Designing a minibinder against a bacterial Clan AA aspartic protease

The target is a bacterial Clan AA aspartic protease: MINGIFIGNVPWIEVVIGWEQFVQKPLTILDAGFSGDLQITPKIAKELGLKSTNIVRVQIANGQIINVPVALAIVSMEGVKNYIQVLISESAPLLGISFLTKFSYKALVDCKNRKIQLTAIR

The starting minibinder is: ESYANVNVEVTLKDGTIIEFLMDTPVEDDKYDKDEGKKEVVKALKDKGIEVDESTIELNVTFGEPEFTIN

Predicted complex (target, then binder):
Amino acid sequence: MINGIFIGNVPWIEVVIGWEQFVQKPLTILDAGFSGDLQITPKIAKELGLKSTNIVRVQIANGQIINVPVALAIVSMEGVKNYIQVLISESAPLLGISFLTKFSYKALVDCKNRKIQLTAIR
Amino acid sequence: ESYANVNVEVTLKDGTIIEFLMDTPVEDDKYDKDEGKKEVVKALKDKGIEVDESTIELNVTFGEPEFTIN
């Protein structure tokens, strides 16, 4: 079970992301409106030694389509490791629906009690 | 349609699965899967991951982007 933290009205979850010998532990916003795995900043991508493999198209909230560089990285959560496609953007780090699917997580967002949890579905 | 959304699934020899999306421009909703697999092999080789084309599965849809951020 992973416990997140509310900072203001925004739910954040720490992830463990690595590539080769490098590891980073960014806080990411749990974003049910993000369909992908993970978004990280160019600074974090550089610290991991990530190189973009390709560009993908992303439709954002105002309906515009933007081009975002992506890379492969390894994410470890509770000892479970997966290859994760990361979007590299100056925007805030995000944790998306595909991430939850790949790790078999159920997300609890209890706004009144300011509680955020990821629980592995058996 | 002007884009193919290519979901790539690669199974490594140890059973590890790598899954990622590629977008590529296309004409008339046609996508060459054999050429697509060669591009995947090349991209993974550049990352130090050696795979055989036989371990690659491509699932293609056309049109709107598969990624959304709202």

Every structure here, and every gain, loss or lack of change in binding, is computed rather than measured.

Trial 1. Problem: Does the binder substitution P65->E do anything to binding at all? Solution: Yes, it is predicted to weaken it greatly. In the parent sequence, meaning the best design so far, loop residue P65 rests against target R57 and I65. With glutamate, the binder has no reliably modelled position on the target. Proline restricts the backbone, and its shape probably matters more here than a charge complementary to arginine.

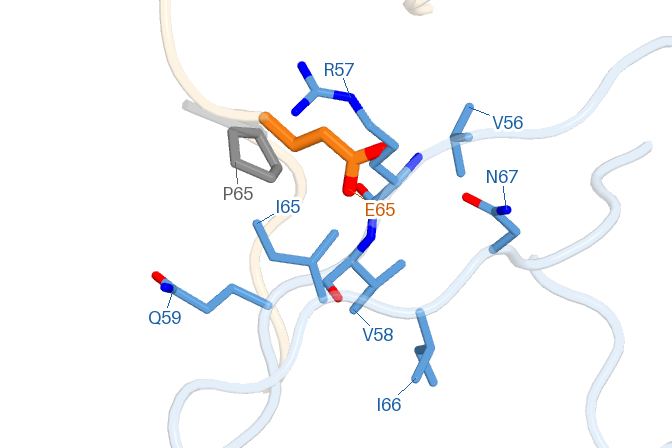
P65->E overlaid on the parent pose near target R57 and I65, with the old side chain gray, the new one orange and target residues blue. In every panel, a dashed line is a polar contact in that particular model; a bond that most other predictions lack is treated as absent in the text.

Trial 2. Problem: Can I order N5->Y without worrying about losing binding? Solution: No, predicted binding drops sharply. N5, on the binder's first strand, hydrogen-bonds to target R57, whereas the tyrosine variant cannot be placed with confidence. A large ring may be a poor replacement for the short amide.

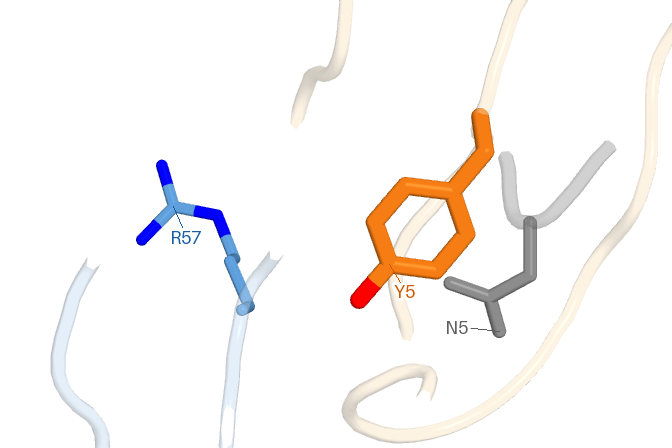
N5->Y beside target R57.

Trial 3. Problem: Should I expect N70->H to leave binding intact, or change it? Solution: Expect it to leave binding intact. The binder's last residue pairs its backbone with that of target G33. Histidine keeps this hydrogen bond, which needs no particular side chain, and adds packing against G33 to no clear benefit. The parent sequence keeps N70.

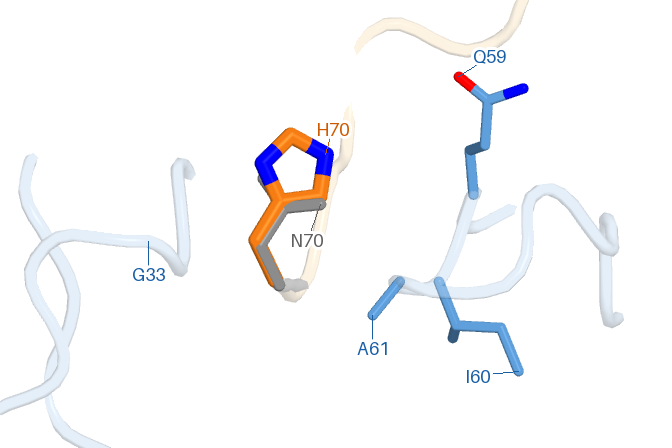
N70->H with target G33, Q59, I60 and A61.

Trial 4. Problem: Does N5->E bring about stronger binding than that of the parent sequence? Solution: No, predicted binding weakens. Glutamate could in principle turn the hydrogen bond to target R57 into a salt bridge, but no dependable binding arrangement emerges. Both replacements at position 5 are larger than asparagine, so size or hydrogen-bond geometry may be the obstacle.

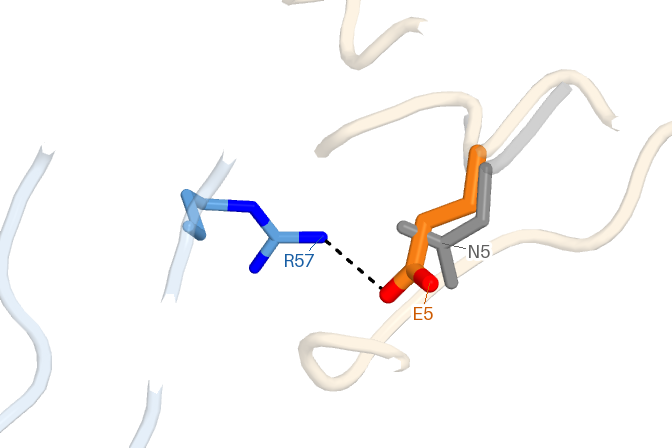
N5->E beside target R57.

Trial 5. Problem: If the P65->Q variant were made, would it lose grip on the target? Solution: Yes, its modelled grip would loosen greatly. Proline's packing against target R57 and I65 gives way to an uncertain placement of the binder. Glutamine is uncharged, so charge alone is unlikely to explain the earlier glutamate result. The shared change is the loss of the proline ring.

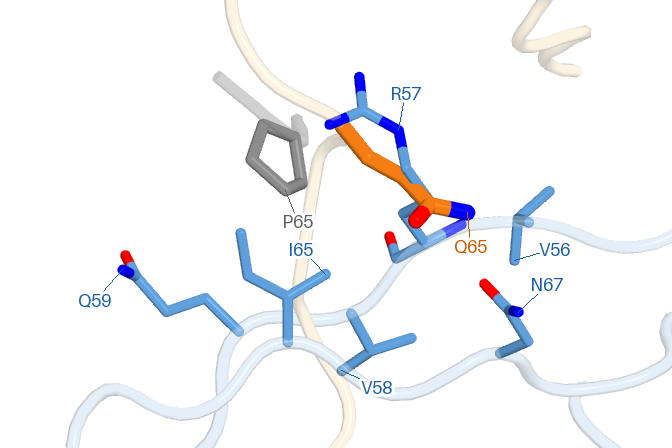
P65->Q overlaid on the parent pose near target R57, Q59 and I65.

Trial 6. Problem: Does I18->N do anything to binding at all? Solution: Yes, it weakens predicted binding severely. I18, on the binder's second strand, lies against target L72 and Y83, and the asparagine variant has no well-defined bound position. These leucine and tyrosine side chains offer a largely nonpolar surface, which probably suits a branched hydrocarbon much better than an amide that prefers water.

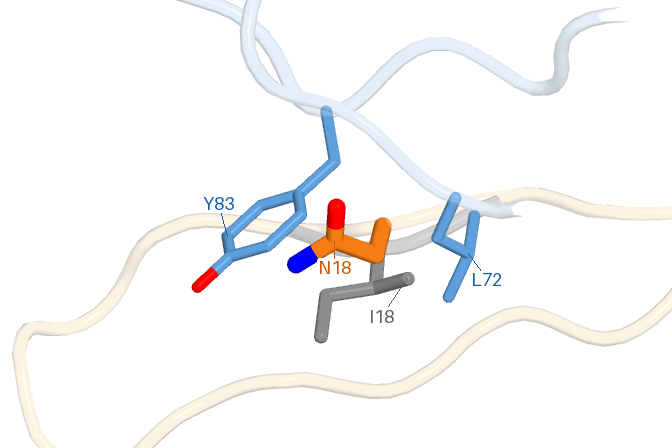
I18->N overlaid on the parent pose near target L72 and Y83.

Trial 7. Problem: Can I order E66->G without worrying about losing binding? Solution: Yes, binding is predicted to improve. In this binder loop, the backbone of E66 hydrogen-bonds to target S35, while G66 bonds to the backbone of target R57. Binder P65 shifts its packing from target I65 to Q59, and binder G63 loses its bond to R57. Glycine allows backbone angles that other residues resist, which may let the loop align with the target strand. G66 joins the parent sequence.

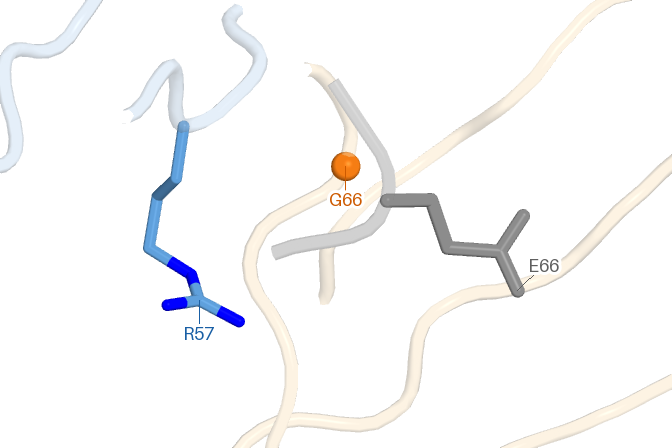
E66->G beside target R57.

Trial 8. Problem: Should I expect Y3->Q to leave binding intact, or change it? Solution: Expect a large change for the worse. Y3, on the binder's first strand, leans against target R57, and with glutamine the modelled complex becomes unreliable. An aromatic ring offers arginine a broad, flat face that a flexible amide probably cannot replace.

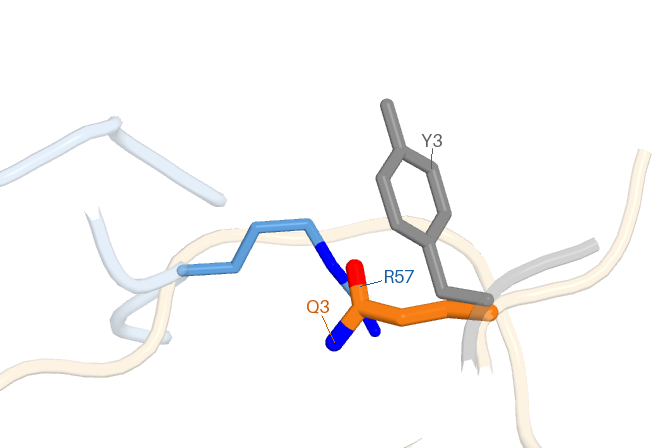
Y3->Q overlaid on the parent pose near target R57.

Trial 9. Problem: Does P65->A bring about stronger binding than that of the parent sequence? Solution: No, computed binding is far weaker. Binder P65 now contacts target R57 and Q59, and the alanine variant finds no convincing placement. Charged, polar and small nonpolar replacements all fare badly, which suggests that the loop depends on proline's ring or its rigidity.

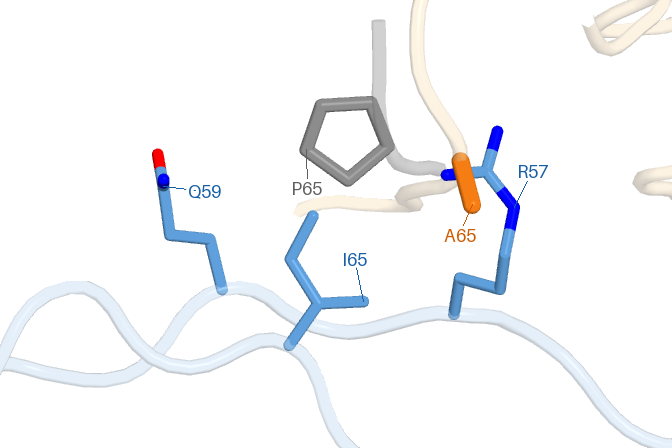
P65->A overlaid on the parent pose near target R57, Q59 and I65.

Trial 10. Problem: If the A43->Q variant were made, would it lose grip on the target? Solution: No, its predicted grip would tighten. A43, on the binder's helix, makes no consistent contact with the target. Glutamine reaches target T53 and hydrogen-bonds to target N54. Its length and amide tip appear to suit these polar strand residues, putting an idle position to use. Q43 is carried forward.

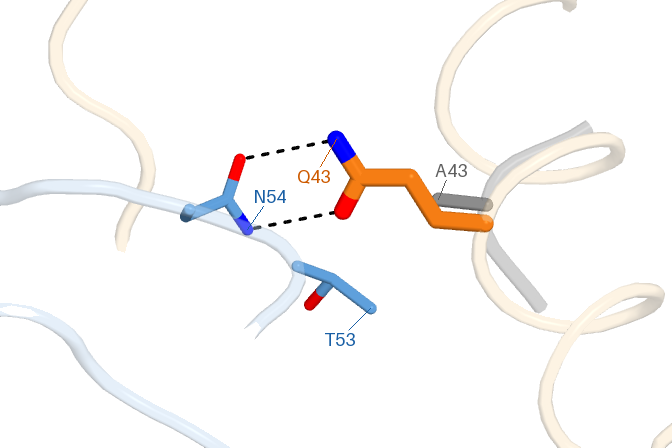
A43->Q with target T53 and N54.

Trial 11. Problem: Does K47->I do anything to binding at all? Solution: Yes, it is predicted to strengthen it. K47, one turn along the same helix, touches target W19 and T53 and hydrogen-bonds to the backbone of target K51. Isoleucine gives up that bond, keeps both packing contacts and adds target L72. A compact hydrocarbon probably fits this mostly nonpolar patch well enough to outweigh the lost bond. I47 enters the parent sequence.

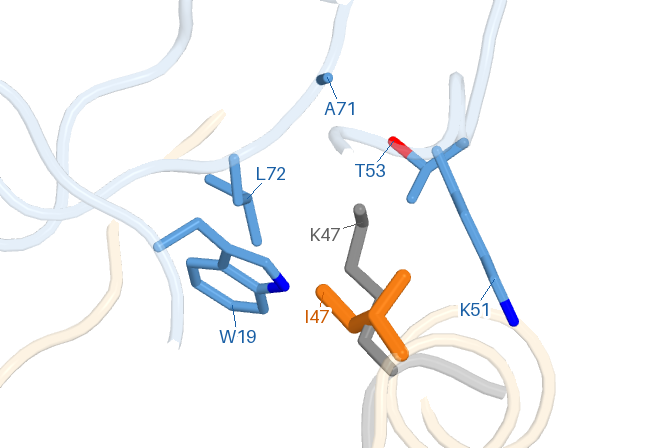
K47->I with target W19, K51, T53 and L72.

Trial 12. Problem: With Q43 and I47 in place, can I order Y3->Q without worrying about losing binding? Solution: No, predicted binding again falls steeply. Removing the ring that lies against target R57 once more leaves the binder's position in doubt. The gains on the helix apparently cannot make up for it.

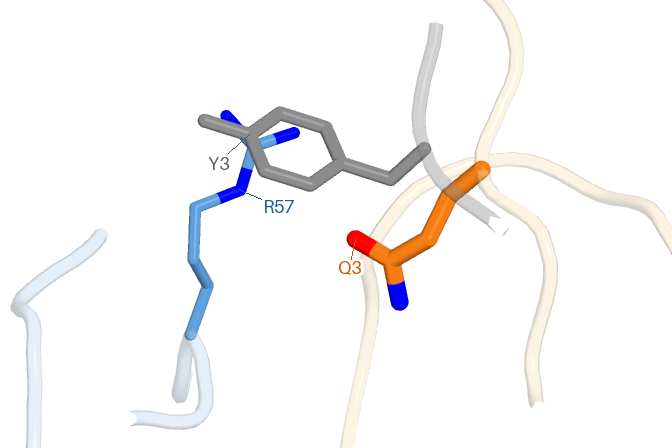
Y3->Q beside target R57.

Trial 13. Problem: Should I expect L21->I to leave binding intact, or change it? Solution: Expect binding to stay about the same. L21, on the binder's second strand, hydrogen-bonds through its backbone to target Q85, and isoleucine does likewise. Moving a side-chain branch probably matters little to a main-chain contact. L21 stays.

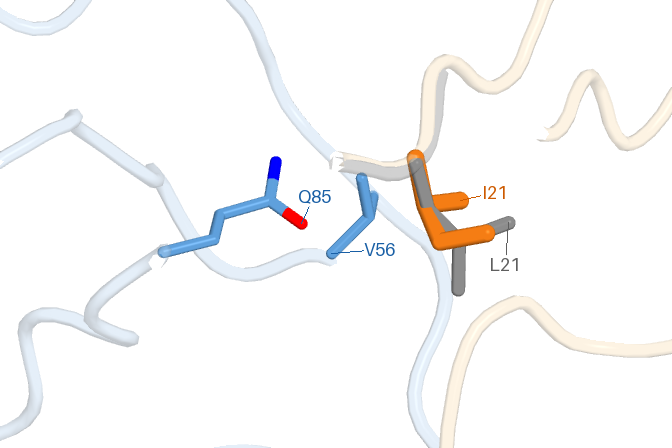
L21->I with target V56 and Q85.

Trial 14. Problem: Does I47->W bring about stronger binding than that of the parent sequence? Solution: No, modelled binding weakens. Tryptophan still touches target W19 and L72 and bonds to the backbone of target K51, but loses target T53. Nearby, binder F20 loses contact with L72, and binder Q43 trades its packing against T53 for a hydrogen bond. The bulky ring seems to disturb its neighbours, so size likely matters here alongside nonpolar character. I47 stays.

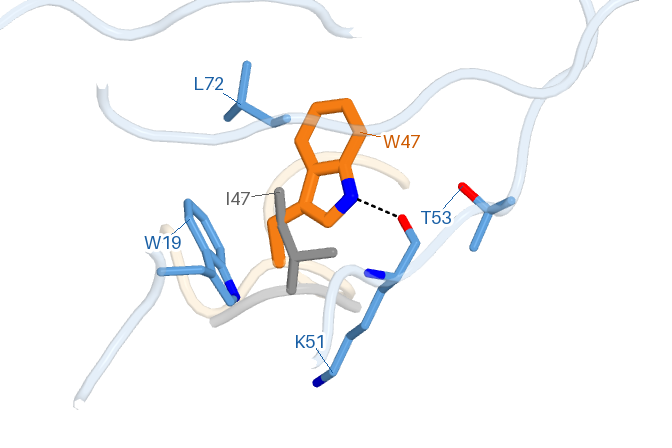
I47->W with target W19, K51, T53 and L72.

Trial 15. Problem: If the M22->Y variant were made, would it lose grip on the target? Solution: No, its computed grip stays about the same. M22, on the binder's second strand, only grazes target N54, while tyrosine settles against it. Binder L21 gains contact with target V56, and binder D23 gains a backbone bond to target I55. However, binder Q43 and I47 both lose their packing against target T53, so the changes may cancel. M22 is retained.

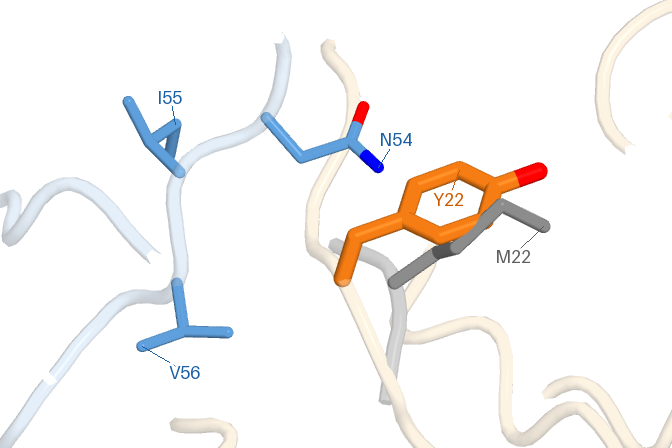
M22->Y with target N54, I55 and V56.

Trial 16. Problem: Does E64->D do anything to binding at all? Solution: Not really, it is predicted to be neutral. Binder loop residue E64 makes only marginal contact with target R57. Aspartate keeps the negative charge on a shorter side chain and hydrogen-bonds to R57 through its backbone, but the added bond brings no evident advantage. E64 stays.

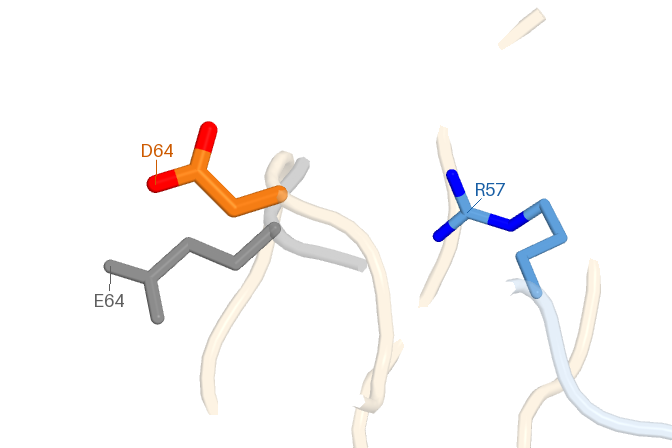
E64->D beside target R57.

Trial 17. Problem: Can I order I69->Y without worrying about losing binding? Solution: No, binding is predicted to drop. I69, on the binder's fourth strand, nestles among target F34, V58 and L94 and pairs its backbone with target Q59 and A61. Tyrosine keeps V58 and Q59, touches target I60 and L87 and hydrogen-bonds to target Q39, but loses F34, L94 and the A61 bond. The longer, polar-tipped side chain probably cannot occupy isoleucine's nonpolar niche. I69 is retained.

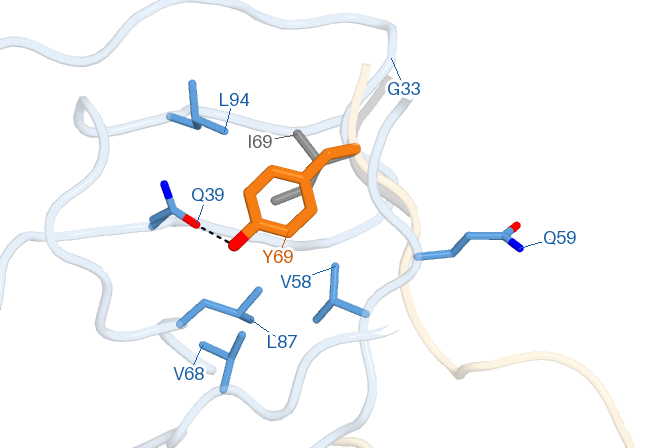
I69->Y with target Q39, V58, Q59, L87 and L94.

The best design in the series carries E66->G, A43->Q and K47->I, and is predicted to bind far better than the starting minibinder. Its sequence is: ESYANVNVEVTLKDGTIIEFLMDTPVEDDKYDKDEGKKEVVKQLKDIGIEVDESTIELNVTFGEPGFTIN

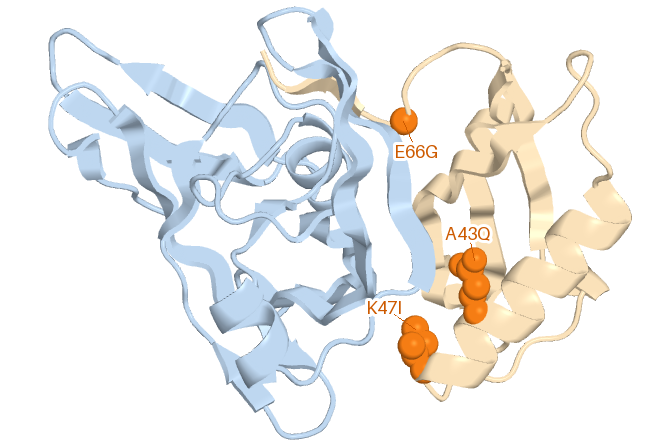
The whole final complex, with the target pale blue, the binder pale orange and the side chains that differ from the start shown as orange spheres.

The predictions favor a binder whose residues 66 to 70 form backbone hydrogen bonds with two stretches of the target, one at R57, Q59 and A61 and the other at G33 and S35. Proline at 65 followed by glycine at 66 is the best combination tried leading into this segment. Binder I69 fits against target F34, V58 and L94. Binder F67 covers target G36, V56, V58 and L87, though no trial tests its importance.

Elsewhere on the binder, the predictions favor an aromatic Y3 against target R57, a nonpolar I18 against target L72 and Y83, a polar Q43 long enough to reach target T53, and a compact nonpolar I47 against target W19, T53 and L72. Asparagine is preferred at binder position 5, although its bond to R57 is absent from the final model.

The changes to avoid are replacing P65, removing the ring at 3, lengthening the side chain at 5, placing a polar amide at 18, and putting bulky aromatics at 47 or 69. Binder positions 21, 22, 64 and 70 each tolerate the one substitution tried, and an extra contact there does not by itself improve predicted binding.